The target is [ribosomal protein bS18]-alanine N-acetyltransferase from Thermodesulfobacteriota.

Target sequence: MHIRQMNGGDVATVSAIEERSLSAWNRQQIRSELQRKYGIALVAVAPDGEVRAWCCGLQTGVEAELLKITVGPEVRRSGIGRALLQEFCSIAKGQGAEQIFLEVRSQNHPALRLYEQHGFLKTGRRKDYYKEPVDDAVMYVLRLNDDPE

Starting binder sequence: FEHQILDEEFFEALLEILRRRFGGVSDEIFEILERKMREIYERNKGREVAEVWREFERALEEFEREYVR

Co-folded model of the target and the binder:
Amino acid sequence: MHIRQMNGGDVATVSAIEERSLSAWNRQQIRSELQRKYGIALVAVAPDGEVRAWCCGLQTGVEAELLKITVGPEVRRSGIGRALLQEFCSIAKGQGAEQIFLEVRSQNHPALRLYEQHGFLKTGRRKDYYKEPVDDAVMYVLRLNDDPE
Amino acid sequence: FEHQILDEEFFEALLEILRRRFGGVSDEIFEILERKMREIYERNKGREVAEVWREFERALEEFEREYVR
């Protein structure tokens, strides 16, 4: 499994992966984020050449946000989500990010564990932020520890 | 970001990140931050982001101290 920048050829496969998730983005949303000037979009590609997961986010200077991370059902619990998160954070740090922010459904316990294990800390909660079904957003921030000693 | 120009697309993206980051404060409180950030943007648009980032950073620090602590 390897991680690379997403390109336009990946949109259909990423859309198919998204259709199986809660809070799924549609194809237009996916394409818009791929084309965003300050965006970071990555895919995880299996040895057979199939895209199995993706993430995207946005970075302006030292502020970065992970907007979406979705792992296809066939490869869940295989470490792919962790690998995508690690690469996203590595790219953002290399581009000067000092912190990375994200929001996640409060009922998405696997994602909550993933973020906390990576060192993200809870900073807040937004009630009924998500719809279909209704759920709160838990807010997390990772400080990238670039503070000189 | 050392070669980024402070343009409207950059500023809008920055505000998107900040609005989500501070989603726990009321809309009225976030408007305080947005107004300060927009004043900085309008004074400095067209300049390199690296030259002006400190102004944004100070506004963020003051906002966090006063309203988020």

All structures and binding changes described here are computational predictions, not experimental observations.

## Trial 1: Leu14

The edit is leucine 14 to histidine, in the binder's first helix. The starting design, our initial reference, has no reliable placement on the target, so Leu14 has no known partners.

The predicted result is a large gain in binding. His14 lies against the target's Thr60 and Glu63 and hydrogen-bonds to Thr60. A ring offering both contact surface and a polar bond plausibly anchors the helix as leucine cannot. This variant becomes the reference.

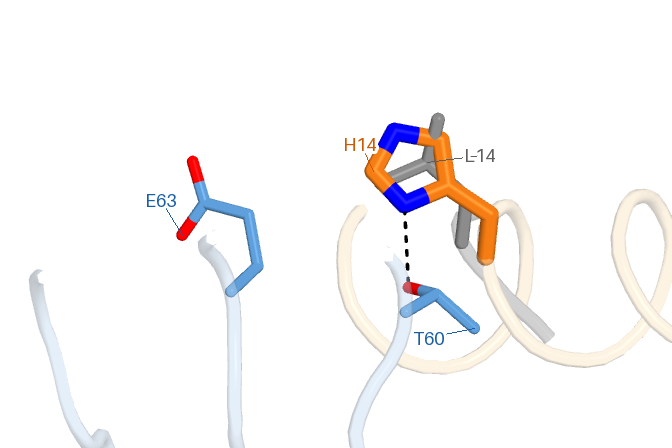
Leucine 14 to histidine beside Thr60 and Glu63, with the old side chain gray, the new one orange and target residues blue. Throughout, dashed lines are the polar contacts of just the one model drawn; some don't hold up in repeat predictions, and the text doesn't count them.

## Trial 2: Phe11 and Gly24

Phenylalanine 11 to leucine is paired with glycine 24 to leucine. Phe11, in the first helix, has no lasting target contact, while Gly24, in the following loop, grazes the target's Arg126.

The binder is now predicted to bind more readily. Leu11 stays off the interface, but Leu24 meets the target's Met139, a hydrophobic pairing that may explain the gain, though neither edit is tested alone. The binder's Glu16 also settles against the target's Leu58, near the similarly charged Glu33 and Glu65. Both edits are kept.

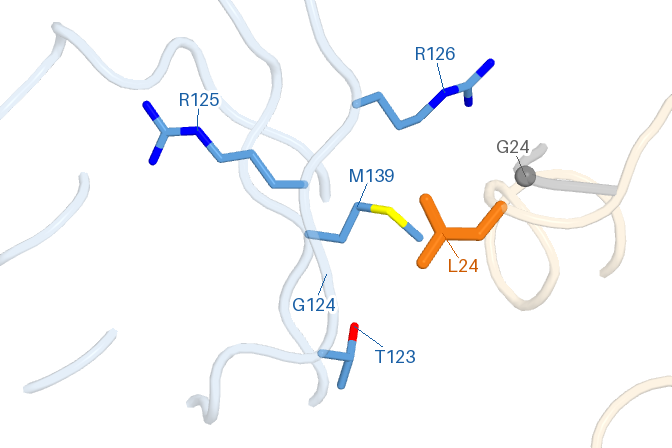
Glycine 24 to leucine, with target residues Thr123 to Arg126 and Met139.

## Trial 3: His3 and Leu15

The edits are histidine 3 to asparagine, in the opening loop, and leucine 15 to isoleucine, in the first helix. Neither original residue holds a steady target contact.

This variant is expected to bind more strongly. Neither replacement engages the target, and the binder's Arg19 moves near the target's Arg126, which shares its charge, so the contacts do not explain the gain. Both edits join the reference.

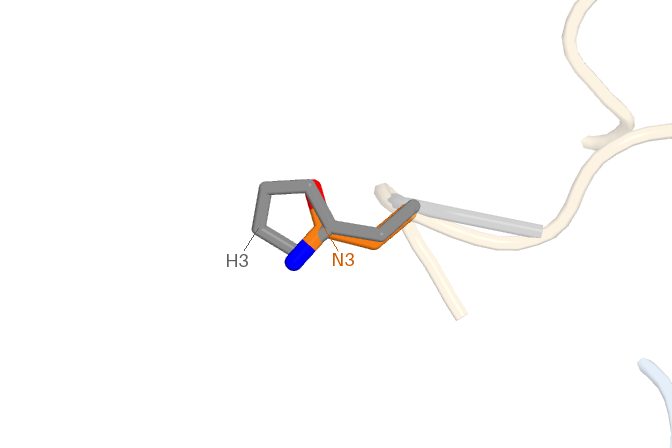
Histidine 3 to asparagine, with no target residue close enough to draw.

## Trial 4: Lys45 and Glu48

Lysine 45 to proline and glutamate 48 to proline alter a binder loop where neither residue engages the target.

The computed verdict is essentially no change in binding. The prolines also stay clear of the interface, and the loop seems to tolerate their rigidity. The reference stands.

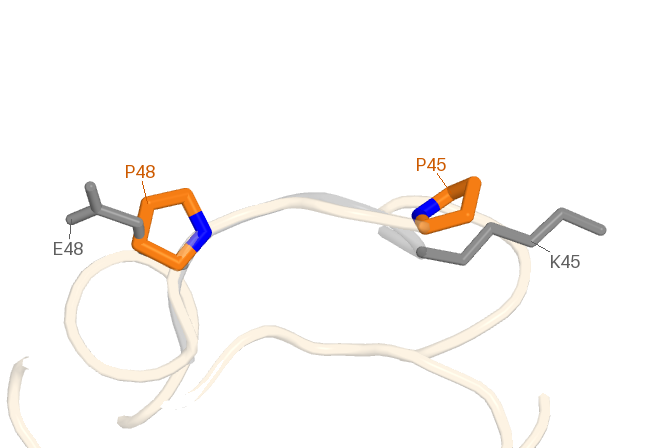
Lysine 45 to proline and glutamate 48 to proline, with no target residue within drawing range.

## Trial 5: Leu24

Leucine 24 to glutamate changes the loop residue resting on the target's Met139.

The binder is now expected to bind less readily. Glu24 still reaches Met139, adds contact with the target's Gly124 and hydrogen-bonds to the backbone of Arg125. These additions apparently fail to repay the cost of drawing a charge out of water and against methionine. Leu24 stays.

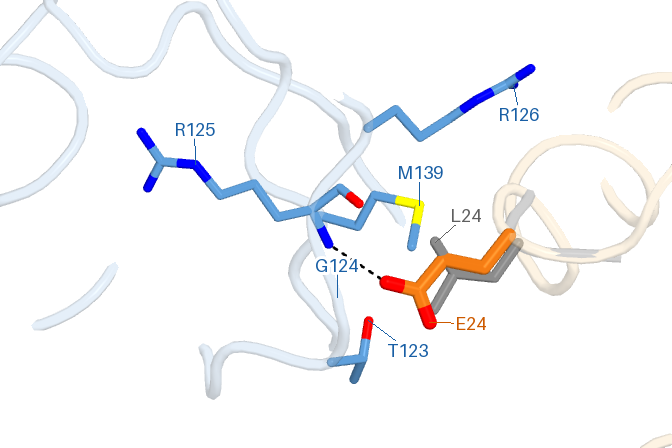
Leucine 24 to glutamate, with target residues Thr123 to Arg126 and Met139.

## Trial 6: Ile29 and Arg54

Isoleucine 29 to valine, in the second helix, accompanies arginine 54 to glutamate, in the third. Neither position has a consistent target partner.

The variant is predicted to bind about as strongly as the reference. The new residues likewise make no steady contact, which may be why even a charge reversal matters little. Neither edit is kept.

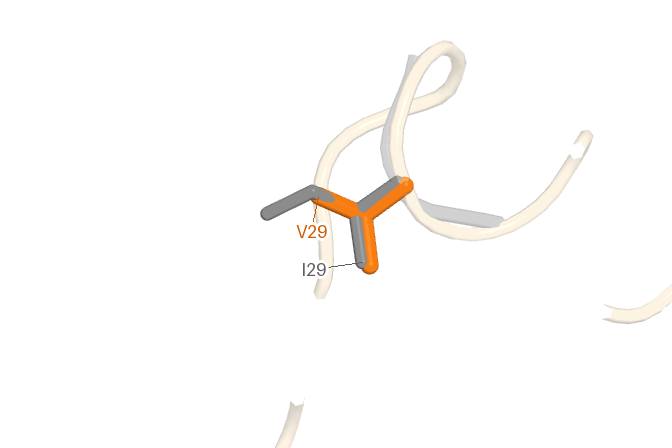
Isoleucine 29 to valine, with no target residue near enough to show.

## Trial 7: Arg20 and Trp53

The edits are arginine 20 to lysine and tryptophan 53 to methionine. Arg20, in the first helix, forms salt bridges with the target's Glu65 and Glu103, close to Arg126. Trp53, in the third helix, covers the target's Gly61 and Val62.

The prediction is a loss of binding. Lys20 touches both glutamates but bridges only to Glu65, and Met53 merely brushes Val62. Arginine's broad charged tip and tryptophan's wide ring each reach more partners, so either edit could be responsible. Both are dropped.

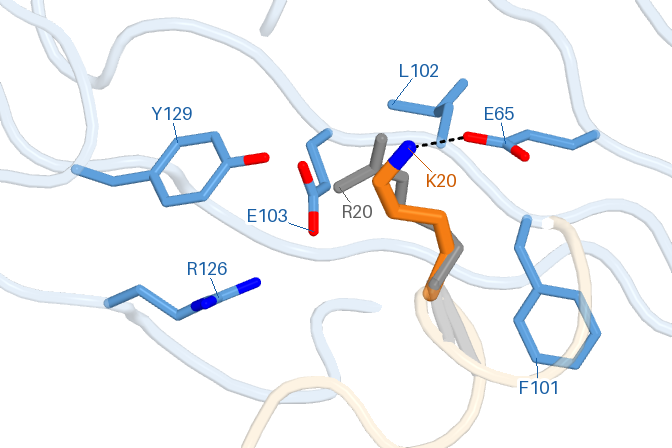
Arginine 20 to lysine, with target residues including Glu65, Glu103 and Arg126.

## Trial 8: Asp7 and Glu9

Aspartate 7 to histidine comes with glutamate 9 to tyrosine. Asp7, just before the first helix, forms a salt bridge with the target's Lys37. Glu9, within that helix, hydrogen-bonds to the Lys37 backbone and lies against Lys37 and Tyr38.

The modelled binder now binds far less readily, and can no longer be placed reliably. Removing both acids beside a positive lysine is a plausible cause, though their shares cannot be separated. The reference is unchanged.

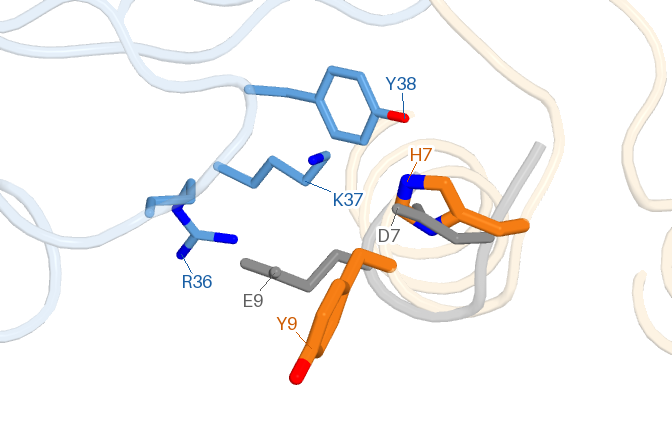
Glutamate 9 to tyrosine and aspartate 7 to histidine, with the target's Arg36, Lys37 and Tyr38.

## Trial 9: Phe10

Phenylalanine 10 to serine replaces a first-helix ring that sits against the target's Tyr38 and Thr60.

This variant is predicted to bind much less strongly, with no dependable bound arrangement. Small, polar serine presumably cannot fill the space between those residues. As a lone edit, it points directly to the importance of Phe10, which is retained.

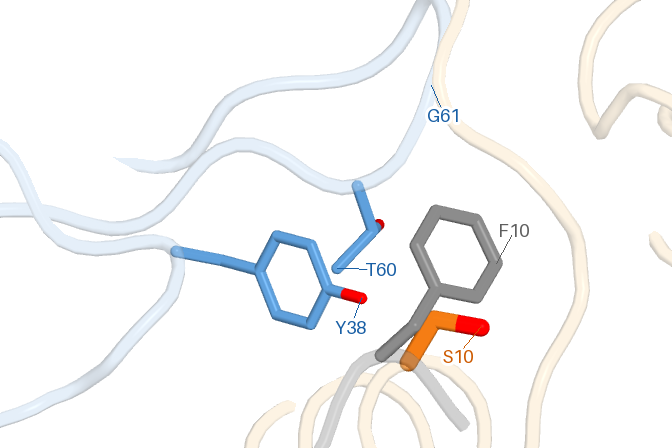
Phenylalanine 10 to serine, with the target's Tyr38, Thr60 and Gly61.

## Trial 10: Glu9 and Gly23

The edits are glutamate 9 to arginine and glycine 23 to alanine. Glu9 contacts the target's Lys37 and Tyr38, while the loop residue Gly23 skims Arg126 and Met139.

The computed outcome is a large loss of binding. Ala23 rests on Met139, but Arg9 gives up the backbone hydrogen bond and puts positive charge beside Lys37. The binder's Gln4 also loses its bond to the target's Gly61. Repulsion is a likely contributor, although alanine may also strain the loop. Both edits are discarded.

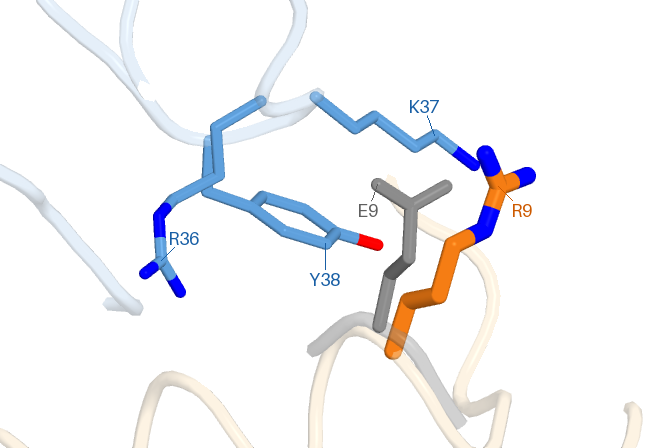
Glutamate 9 to arginine, with the target's Arg36, Lys37 and Tyr38.

## Trial 11: Phe1

Phenylalanine 1 to glutamate alters the binder's N-terminus. Phe1 leans on the target's Gly61 and Val62 and shares a backbone-to-backbone hydrogen bond with Gln95.

The binder is now expected to bind far less readily. Of those partners, Glu1 keeps only Gly61, and new contact between the binder's Ala13 and the target's Tyr38 does not compensate. This nonpolar patch seems to suit a ring better than a charge. Phe1 remains.

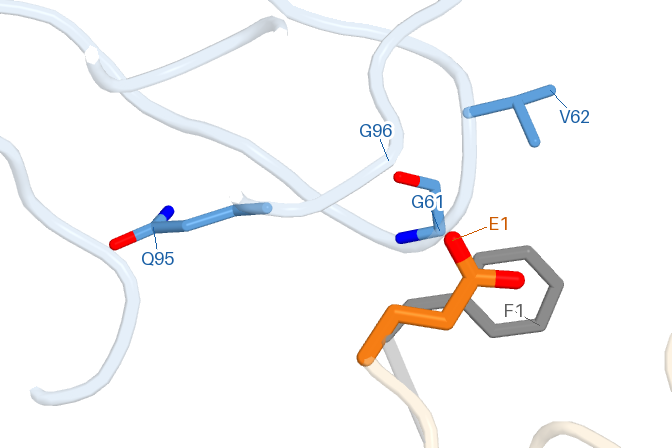
Phenylalanine 1 to glutamate, with the target's Gly61, Val62, Gln95 and Gly96.

## Trial 12: Phe1 and His14

Phenylalanine 1 to proline is combined with histidine 14 to tyrosine. Phe1 engages the target's Gly61, Val62 and Gln95, and His14 engages Thr60 and Glu63.

Predicted binding is much weaker for this variant. Pro1 only grazes Gln95. Tyr14 touches Thr60 but loses the hydrogen bond and the Glu63 contact, and the binder's Ile17 slips off Thr60. Proline may be too compact and tyrosine too long, but neither can be singled out. The reference holds.

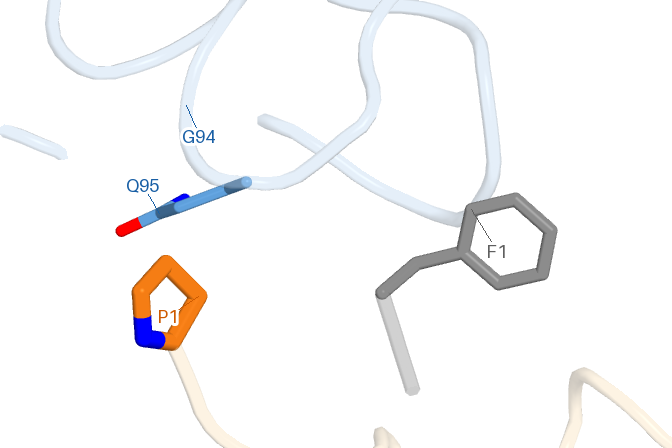
Phenylalanine 1 to proline beside the target's Gly94 and Gln95, with the old binder laid onto the new pose.

## Trial 13: Gln4 and Glu9

The edits are glutamine 4 to lysine and glutamate 9 to histidine. Both original residues touch the target's Tyr38. Gln4, in the opening loop, hydrogen-bonds to the backbone of Gly61, and Glu9 to that of Lys37.

The prediction is a steep fall in binding. Lys4 and His9 stay against Tyr38, but both hydrogen bonds vanish, and contacts along the first helix are reshuffled. Touching this surface without the polar bonds appears insufficient. Neither edit is adopted.

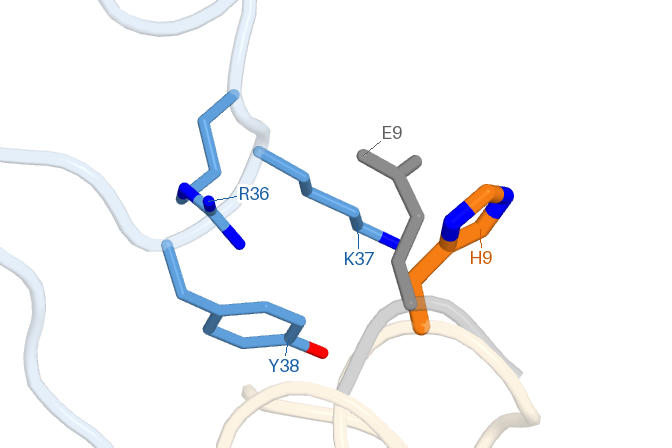
Glutamate 9 to histidine, with the target's Arg36, Lys37 and Tyr38.

## Trial 14: Gln4 and Trp53

Glutamine 4 to isoleucine accompanies tryptophan 53 to asparagine. Gln4 links the target's Tyr38 and Gly61, and Trp53 covers Gly61 and Val62.

The modelled binder now engages the target far less readily. Ile4 has only slight contact with Tyr38, as does Asn53 with Val62. The binder's Phe1 and Ile5 also lose their backbone bonds to the target's Gln95 and Tyr38, suggesting that the whole opening loop loosens. Both edits are set aside.

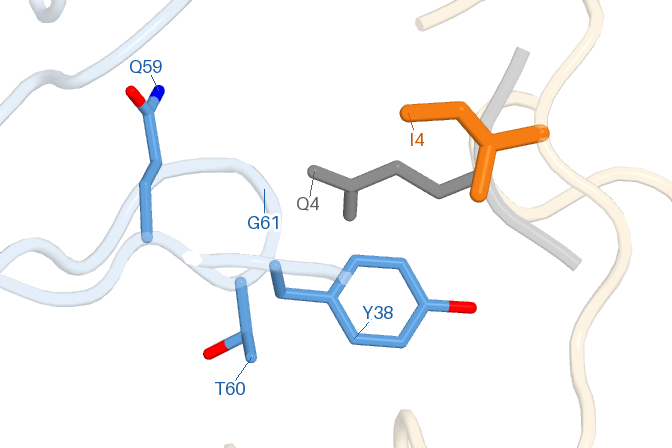
Glutamine 4 to isoleucine, with the target's Tyr38, Gln59, Thr60 and Gly61.

## Trial 15: Phe10 and Arg20

Phenylalanine 10 to methionine is paired with arginine 20 to lysine. Phe10 sits against the target's Tyr38 and Thr60, and Arg20 bridges Glu65 and Glu103.

The variant is expected to bind much less strongly and has no reliable placement. Flexible methionine may be a poor substitute for a flat ring, and lysine lost a salt bridge in trial 7, but neither edit is isolated. The reference is kept.

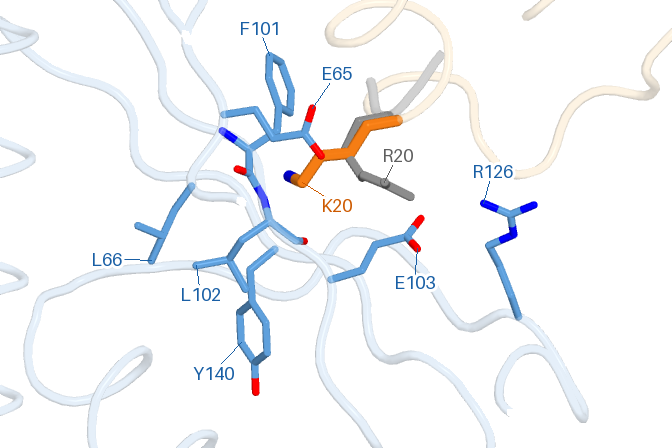
Arginine 20 to lysine near target residues including Glu65 and Glu103, with the variant laid onto the earlier design's pose.

## Trial 16: His14 and Arg21

The edits are histidine 14 to threonine and arginine 21 to glutamine, both in the first helix. His14 contacts the target's Thr60 and Glu63. Arg21 forms a salt bridge with Glu63 and lies against Phe101.

The computed result is a large drop in binding. Thr14 still hydrogen-bonds to Thr60 and Gln21 still meets Phe101, but both lose Glu63, which may account for the drop. The binder's Ile5 and Ile17 also lose their holds on the target's Tyr38 and Thr60. Neither edit is carried forward.

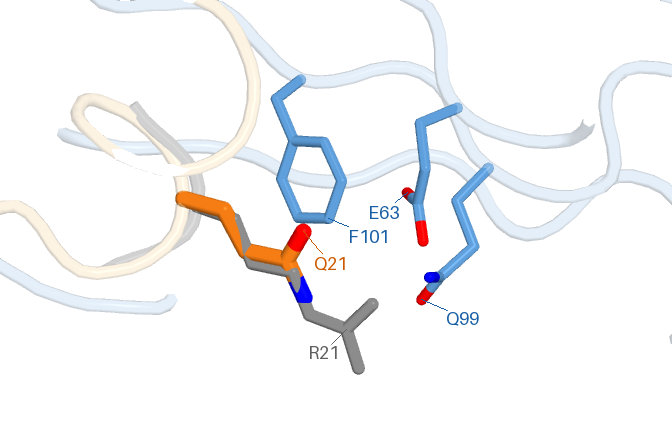
Arginine 21 to glutamine, with the target's Glu63, Gln99 and Phe101.

## What this target wants

The best design is the reference from trial 3, carrying Asn3, Leu11, His14, Ile15 and Leu24. It has a confidently modelled interface and far better predicted binding than the start.

Final binder sequence: FENQILDEEFLEAHIEILRRRFGLVSDEIFEILERKMREIYERNKGREVAEVWREFERALEEFEREYVR

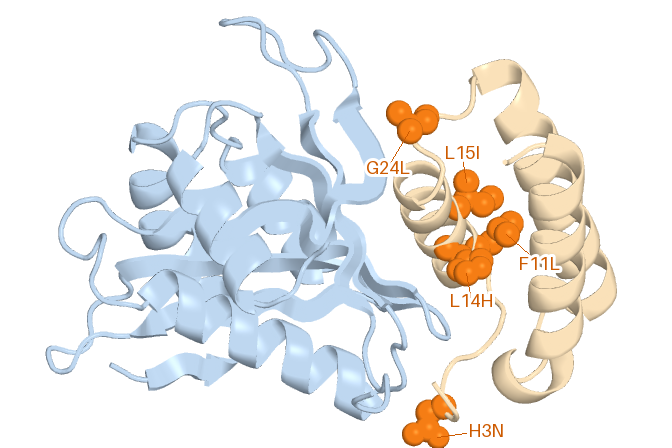
The final complex, with the target pale blue, the binder pale orange and side chains that differ from the start as orange spheres.

The predictions favor a first helix laid across the target's strands, with aromatic Phe10 against Tyr38 and Thr60, and His14 supplying both a ring and a hydrogen bond at Thr60. The binder's Ile17, never edited, adds broad contact between the target's Leu58 and Glu65. At either end, they favor nonpolar side chains: Phe1 and Trp53 over the target's Gly61 and Val62, and Leu24 against Met139.

They also favor matched polar groups, though this evidence comes from paired edits. The binder's Asp7 and Glu9 suit the target's Lys37, Gln4 bonds to the Gly61 backbone, and Arg20 and Arg21 complement Glu63, Glu65 and Glu103.

The predictions argue against acids at binder positions 1 and 24, positive charge at 9, smaller replacements for the aromatic anchors, and trading away hydrogen bonds or salt bridges while keeping mere contact.